Antibody Fv variants against an aphid MADF domain-containing protein

The Fv covered a largely polar surface on its target, a MADF domain-containing protein from Aphididae. The site took in a helix near the N-terminus, a lysine-bearing loop beyond it, and an acidic stretch where a later helix ran out into a loop. All structures and outcomes here were computational predictions, and none was tested experimentally.

Target sequence: MSREKESQCIEDFINIYRSEHCLWKIKSREYHDKCKRDAAYKLLVEKLKEIDSSATKSVVVKKINNLRSSYRKELKKVKESTRTGSGADDVYQPKLWYFNMLSFLDDQDTPRNSRSNIESDDENSVSEVSLIEIK

Starting Fv: VH: QVQLVQSGAEVKKPGASVKVSCKASGYTFTKHNIHWVRQAPGQGLEWMGRIVASTGHAKYAPRLQDRVTMTRDTSTSTVYMELSSLRSEDTAVYYCAREDSGGHIDYWGQGTTVTVSS VL: DVVMTQSPLSLPVTLGQPASISCKSSQSLVLSNGSNSLHWFQQRPGQSPRRLIYKASNRSSGVPDRFSGSGSGTDFTLKISRVEAEDVGVYYCMQDLEEVPTFGQGTRLEIK

Here is the predicted structure of the unmutated complex.
């Protein structure tokens, strides 16, 4: 399995994920539509099978959570470097090659102050990472 | 500079099909989805559908899904929209439009006039 | 479908004076972080649309600072602080919160 083939598959996976609003656009009606969500997961399973013939919905869910978690960590570094106000040359440059592909997620997180009660299931969907991430 | 250049004007008879092309340049074609939006004479804007440039997967407006097909060719950075079984009410300017990285339409093609008349 | 309603539909303005265009949606467009899935486009005579404002208040690159957007939820406003001759055209709001993006009917800005 070439690294180029794996990278292209992950890029396609992210592009499908972005196009399937029901999997991430929390305020839309389709976010709660089981039929649309199941169909979207099926598309992502079929794409991921190109590099992992045993891929299932649970593998897809773990991949999505891993991508979101890695993106959030990188974004935090960018935001913290911008707040220090040192100018453009001092802004942290993200290390994730797919970083710019995930900016569609920026509006889907509730601000920290409004999340004083910890509820993890709907907004974060975070679980232990079990997949090796392509860098 | 982002640019979307569309194919030229078309005149069609009812019942025919039209295929409009949209060639992208100035950005990485496979990283941005493409929408199609049409504008009938003197009317507002109507969304027709959207295609994932890297995979060719598309979604269509429910009113048009029986008649519209969107495809792309990554080797030429070109998207196509084909509308079949044309009617006089399909007379419009057809635009392709790109998404920004946040998933919101930003840049538009110059438009392609399609006239459907007997 | 989310219905987008603009007012006024025709807006004659004197050069150098301010202009204000309203857009109302049939449902809230607010996202989880408080931003809004509402965008503004300008269509000059004989041209394709050009994005002016995204997410209610963010000016797109190359858009003059005399254009500003405001509002949240269901009520949004596009303002032009000092109208210039090149501002003639039709202005559309658009929502992309739901699966099918929808546009307002347009506001035609003309110089009196």
């Amino acid at each position: 399995m070439s690294r180029e083939k794996e990278s292209q598959c992950i890029e396609d996976f992210i592009n499908i994920y972005r196009s399937e609003h029901c999997l991430w656009k929390i305020k839309s009606r389709e976010y709660h539509d089981k039929c649309k969500r199941d169909a979207a997961y099926k598309l992502l399973v079929e794409k991921l099978k190109e590099i992992d013939s045993s891929a299932t919905k649970s593998v897809v869910v773990k991949k999505i959570n891993n991508l979101r978690s890695s993106y959030r960590k990188e974004l935090k570094k960018v935001k913290e470097s911008t707040r220090t106000g040192s100018g453009a040359d001092d802004v942290y440059q993200p290390k994730l090659w797919y970083f710019n592909m995930l900016s569609f997620l920026d509006d889907q997180d509730t601000p920290r102050n409004s999340r004083s009660n910890i509820e993890s299931d709907d907004e974060n969907s975070v679980s232990e990472v079990s997949l090796i991430e392509i860098k | 500079q982002v640019q979307l250049v569309q194919s030229g004007a078309e005149v069609k008879k009812p019942g025919a099909s039209v295929k409009v092309s949209c060639k992208a340049s100035g950005y990485t074609f496979t990283k941005h989805n493409i929408h199609w939006v049409r504008q009938a004479p003197g009317q507002g804007l109507e969304w027709m559908g959207r295609i994932v440039a890297s995979t060719g997967h598309a979604k269509y407006a429910p009113r048009l899904q029986d008649r519209v097909t969107m495809t792309r060719d990554t080797s030429t950075s070109t998207v196509y929209m084909e509308l079949s079984s044309l009617r006089s009410e399909d007379t419009a300017v057809y635009y392709c439009a790109r998404e920004d990285s946040g998933g919101h339409i930003d840049y538009w093609g110059q438009g392609t006039t399609v006239t459907v008349s007997s | 479908d989310v219905v987008m309603t603009q007012s006024p539909l025709s807006l004659p303005v004197t050069l150098g004076q301010p202009a204000s265009i309203s857009c109302k949606s049939s449902q809230s467009l607010v996202l989880s972080n408080g931003s809004n899935s509402l965008h503004w486009f300008q269509q000059r005579p004989g041209q394709s649309p050009r994005r002016l404002i995204y997410k209610a208040s963010n000016r797109s690159s190359g858009v003059p600072d005399r254009f500003s957007g405001s509002g949240s939820g269901t009520d949004f406003t596009l303002k032009i602080s000092r109208v210039e001759a090149e501002d003639v055209g039709v202005y559309y709001c658009m929502q992309d919160l739901e699966e099918v993006p929808t546009f307002g009917q347009g506001t035609r800005l003309e110089i009196k």

HC and LC mark the binder's heavy and light chains, numbered sequentially along each chain and not by an antibody scheme. Each round mutated the template, meaning the best design so far, and was compared with it.

Round 1 combined LC V30D and LC L97E. The valine, in CDR-L1, only grazed target K27, while the leucine, in CDR-L3, lay against target K25 and K27. After these mutations the predicted affinity was lower, and the template was kept. The aspartate remained peripheral, and the glutamate made a backbone hydrogen bond to target K25 without the leucine's packing. LC N33 also lost its backbone bond to target D107, and LC E98 its packing on target R29. Neither acid formed a salt bridge, so nonpolar contact was probably given up for little return.

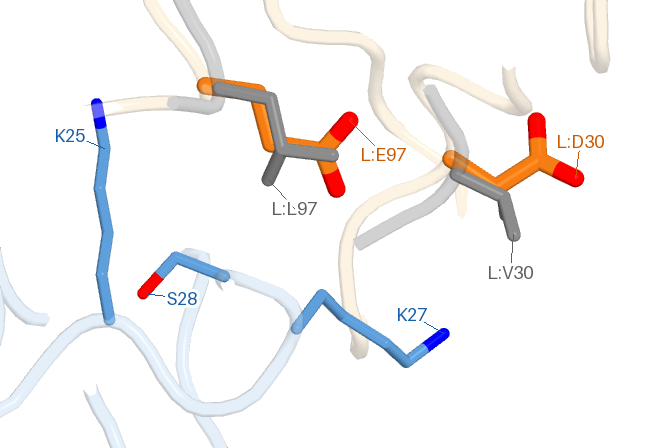
LC L97E and LC V30D near target K25, K27 and S28, with old side chains in gray, new ones in orange and target residues in blue. Dashes in these pictures mark polar contacts in a single prediction; only those that persist from model to model count as bonds in the text.

Round 2 tried HC S101L in CDR-H3, where the serine hydrogen-bonded to target S103 through both backbone and side chain. The model indicated a stronger interface, and this variant became the template. The leucine rested against target N100, suggesting that covering this helix with a larger side chain was worth more than the serine's polar contacts.

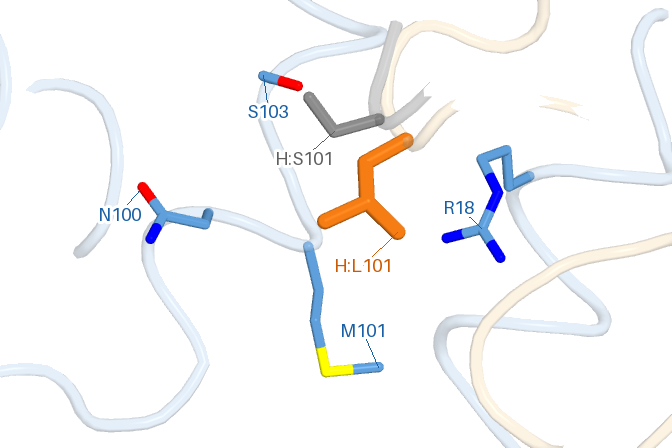
HC S101L with target R18, N100, M101 and S103.

Round 3 paired HC L101S with LC V30L. The existing leucine touched target N100, and the valine skimmed target K27. Predicted target engagement fell relative to the template, so neither was kept. The serine regained a backbone bond to target S103, LC L30 still hardly reached target K27, and LC K55 stopped packing against target D107. Given round 2, the return to serine was the likelier cause.

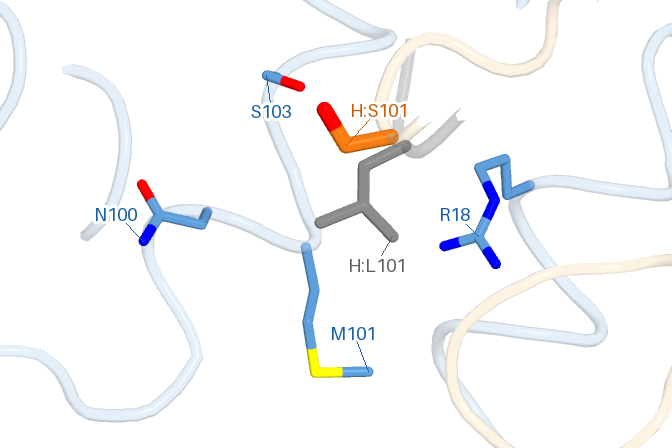
HC L101S with target R18, N100, M101 and S103.

Round 4 introduced HC N33L and LC S32V. The asparagine, in CDR-H1, brushed target N15, R18 and S19. The serine, in CDR-L1, touched target Q108 and bonded backbone to backbone with target D107. The pair seemed to help binding in the model and was carried into the template. HC L33 settled against target S19, while LC V32 kept the backbone bond and contacted target I26, K27, Q108, D109 and T110. The valine plausibly filled space between two target loops, but neither mutation was tested alone, so the credit belonged to the pair.

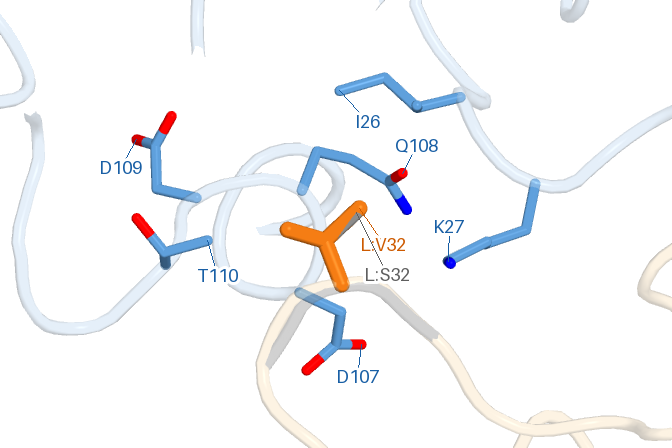
LC S32V among target I26, K27 and D107 through T110.

Round 5 tested LC V30E, replacing the valine at the fringe of target K27. The computed binding call was about unchanged, and the template stood. The glutamate hardly touched the lysine either, and was probably too remote for a useful charge pair.

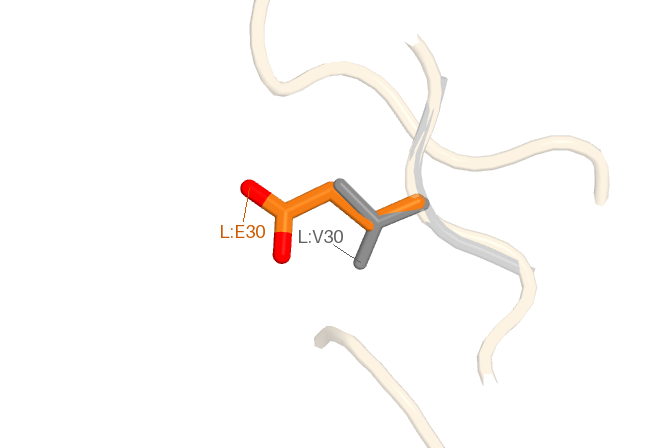
LC V30E, with no target residue close enough to be drawn.

Round 6 combined HC H32Y and LC E99A. The histidine grazed target R18, while the glutamate formed a salt bridge with target K36 but sat near the like charge of target E30. With these mutations, the Fv was predicted to bind about as well as before, and neither was kept. The tyrosine stayed marginal, and the alanine only brushed target E30. Removing an attraction and a repulsion together may have cancelled out.

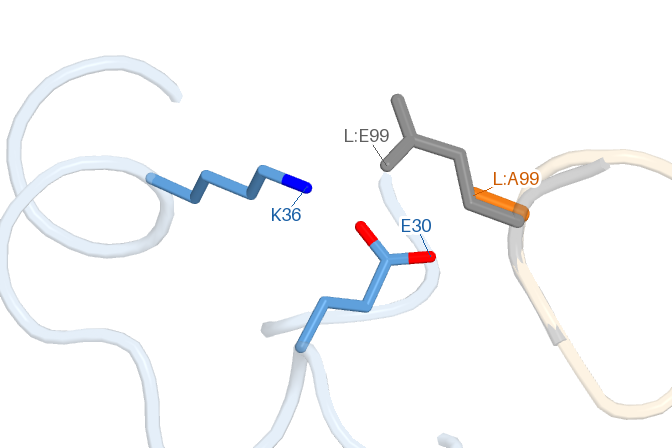
LC E99A beside target E30 and K36.

Round 7 tried HC T30Q in CDR-H1, where the threonine's backbone hydrogen-bonded to target N15. After the mutation, the expected affinity was much the same, and the threonine stayed. Glutamine made the same bond, which presumably depended little on the side chain.

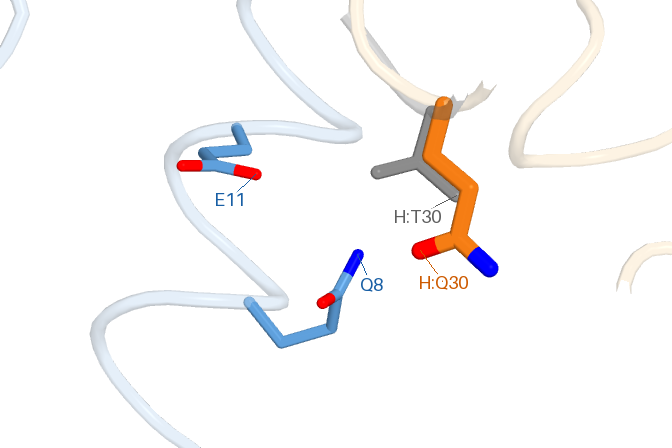
HC T30Q near target Q8 and E11.

Round 8 paired HC L101W with LC N33H. In the current template, the leucine lay against target N100 and M101, and its backbone bonded to target S103 and F104. The asparagine hydrogen-bonded to target D106 and D107 and packed against the latter. The model rated the interface about equally strong, so the template was retained. Tryptophan reproduced the leucine's contacts, whereas histidine kept the packing and the bond to target D106 but lost those to D107. HC K31 gained a salt bridge to target E11, and LC V32 drew away from target T110. These gains and losses may have balanced.

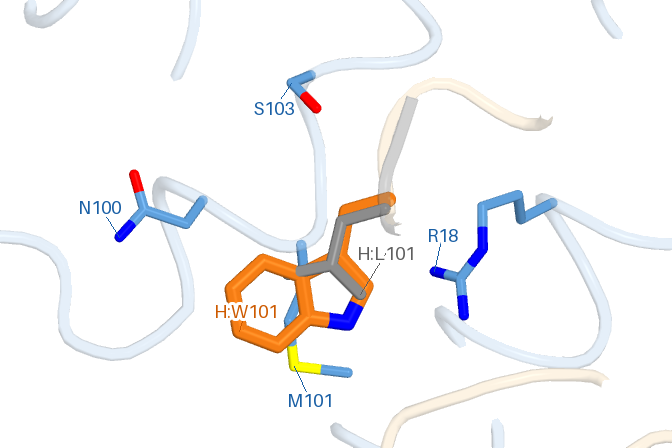
HC L101W with target R18, N100, M101 and S103.

Round 9 tested HC K31N. This CDR-H1 lysine leaned on target E11 and M101 and made a backbone bond to target R18. Modelled engagement was comparable to the template's, and the mutation was set aside. Asparagine preserved only the backbone bond, suggesting that the lysine's packing contributed little.

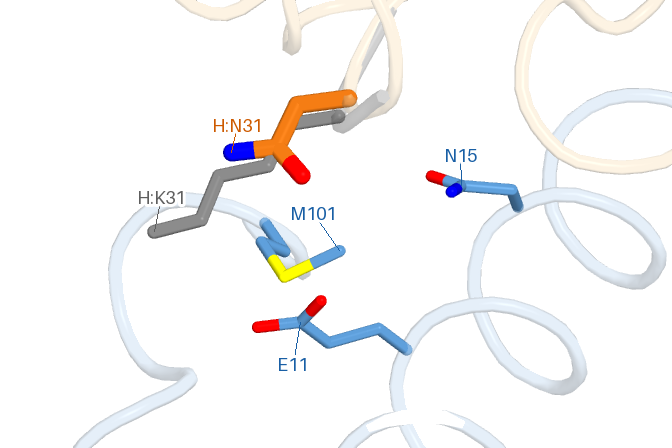
HC K31N near target E11, N15 and M101.

Round 10 introduced HC S54H and LC L97Q. The serine, in CDR-H2, hydrogen-bonded to target D12 and N15, and the leucine covered target K25, K27 and S28. The pair seemed not to matter for predicted binding and was not adopted. Histidine packed against and hydrogen-bonded to target Q8 and D12, while glutamine touched only target K27. HC R50 gained a bond to target S19, and HC T55 lost contact with target I16. New contact on the helix may have offset the loss on the loop.

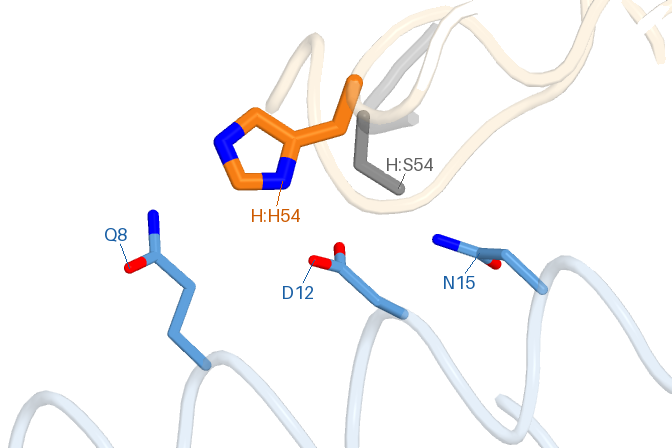
HC S54H beside target Q8, D12 and N15.

Round 11 combined LC S35K in CDR-L1 with LC K55P in CDR-L2. Both original residues met target D107, the serine by a hydrogen bond and the lysine by packing and a salt bridge. The computed call on binding was essentially unchanged, leaving the template in place. LC K35 took over the salt bridge as the proline all but left the aspartate, and LC V32 and N33 lost their bonds to the target backbone. The relocated charge may have compensated in part.

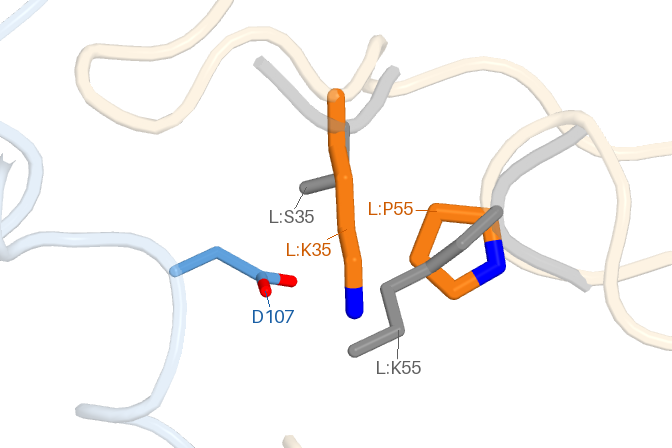
LC S35K and LC K55P around target D107.

Round 12 paired HC K31R with HC L101Y. The lysine contacted target E11, R18 and M101, and the leucine target N100, M101, S103 and F104. This variant ended up binding about as well as the template in the model and did not replace it. Both new residues preserved the old contacts, and arginine added a salt bridge to target E11. As with tryptophan, an aromatic ring appeared to offer nothing beyond leucine, though neither was tested alone.

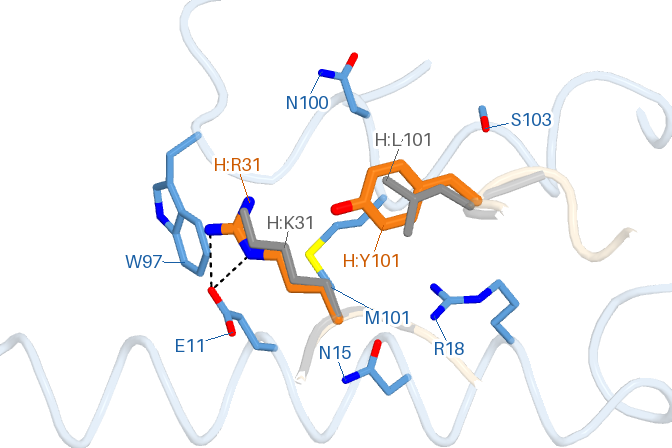
HC L101Y and HC K31R with target E11, N15, R18, W97, N100, M101 and S103.

Round 13 tried LC K55D, reversing the charge of the lysine paired with target D107. After this mutation, the predicted affinity was about the same, and the template was kept. The new aspartate faced a like charge, LC N33 and S35 lost hydrogen bonds to target D107, and LC N33 lost its bond to target D106. Meanwhile HC R50 formed a salt bridge with target E20, and LC S37 and D96 made new polar contacts with target K25. These may have compensated, since the local contacts alone did not explain the result.

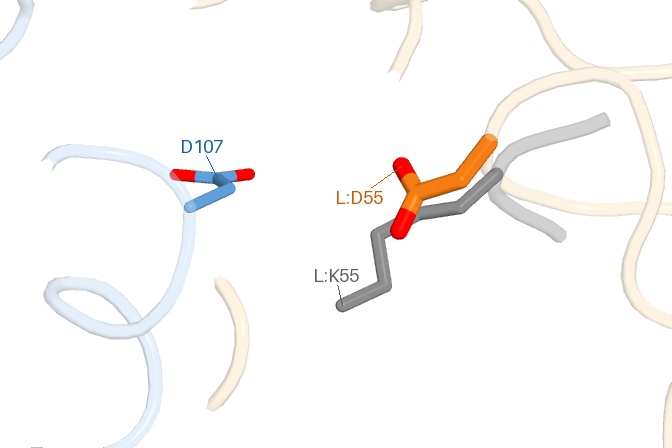
LC K55D beside target D107.

Round 14 tested LC L97I, where the leucine spanned target K25, K27 and S28. According to the model, interface strength was largely intact, and the template stayed. Isoleucine packed only against target K27. LC E99 gained a backbone bond to target E30, LC E98 left target S28 and neared that same acid, and LC K55 lost its packing on target D107. Contact with target K27, which glutamine had also kept and glutamate had lost, may have been enough.

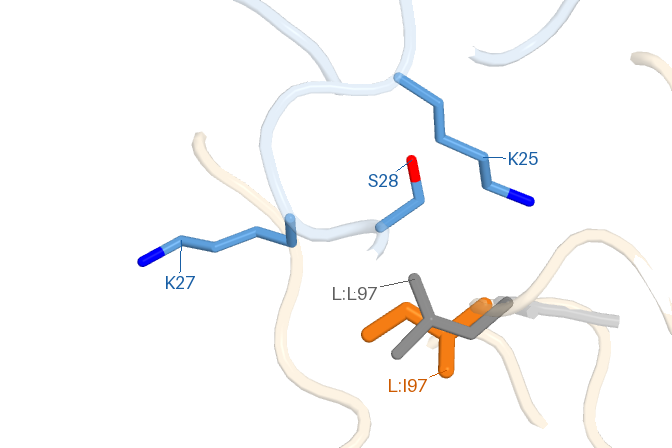
LC L97I with target K25, K27 and S28.

The best design was the template from round 4, carrying HC N33L, HC S101L and LC S32V. It ranked far above the starting Fv, and its interface was predicted with confidence.

Final Fv: VH: QVQLVQSGAEVKKPGASVKVSCKASGYTFTKHLIHWVRQAPGQGLEWMGRIVASTGHAKYAPRLQDRVTMTRDTSTSTVYMELSSLRSEDTAVYYCAREDLGGHIDYWGQGTTVTVSS VL: DVVMTQSPLSLPVTLGQPASISCKSSQSLVLVNGSNSLHWFQQRPGQSPRRLIYKASNRSSGVPDRFSGSGSGTDFTLKISRVEAEDVGVYYCMQDLEEVPTFGQGTRLEIK

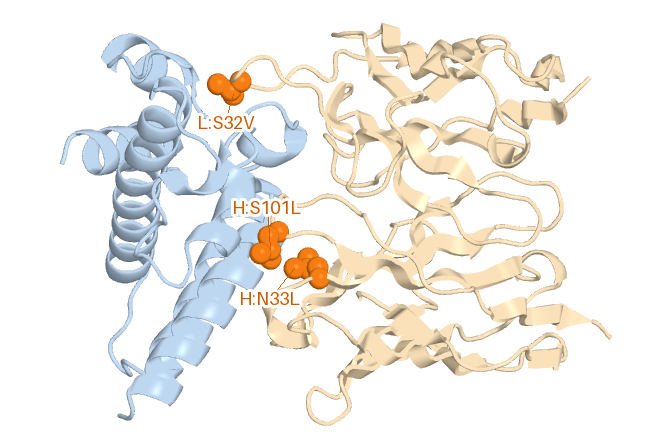
The final complex, with the target in pale blue, the binder in pale orange and side chains that differ from the start as orange spheres.

Overall, the predictions favored nonpolar packing set within a network of polar contacts. The clearest preference was for leucine over serine at HC 101, against target N100 and M101, with aromatic residues apparently tolerated. Leucine at HC 33, on target S19, and valine at LC 32, between the target's loops, were favored as a pair. Around them, CDR-H1 and CDR-H2 held the target's first helix and E20, HC E99 paired with target R18, and LC N33, S35 and K55 surrounded target D107, although several of these polar contacts could be traded without a predicted cost.

At LC 97, the predictions were compatible with an uncharged side chain that packed on target K27. They argued against serine at HC 101 and against placing acids at LC 30 and 97 together, despite the nearby target lysines. Substitutions at LC 30 and HC 30 to 32 brought no predicted gain.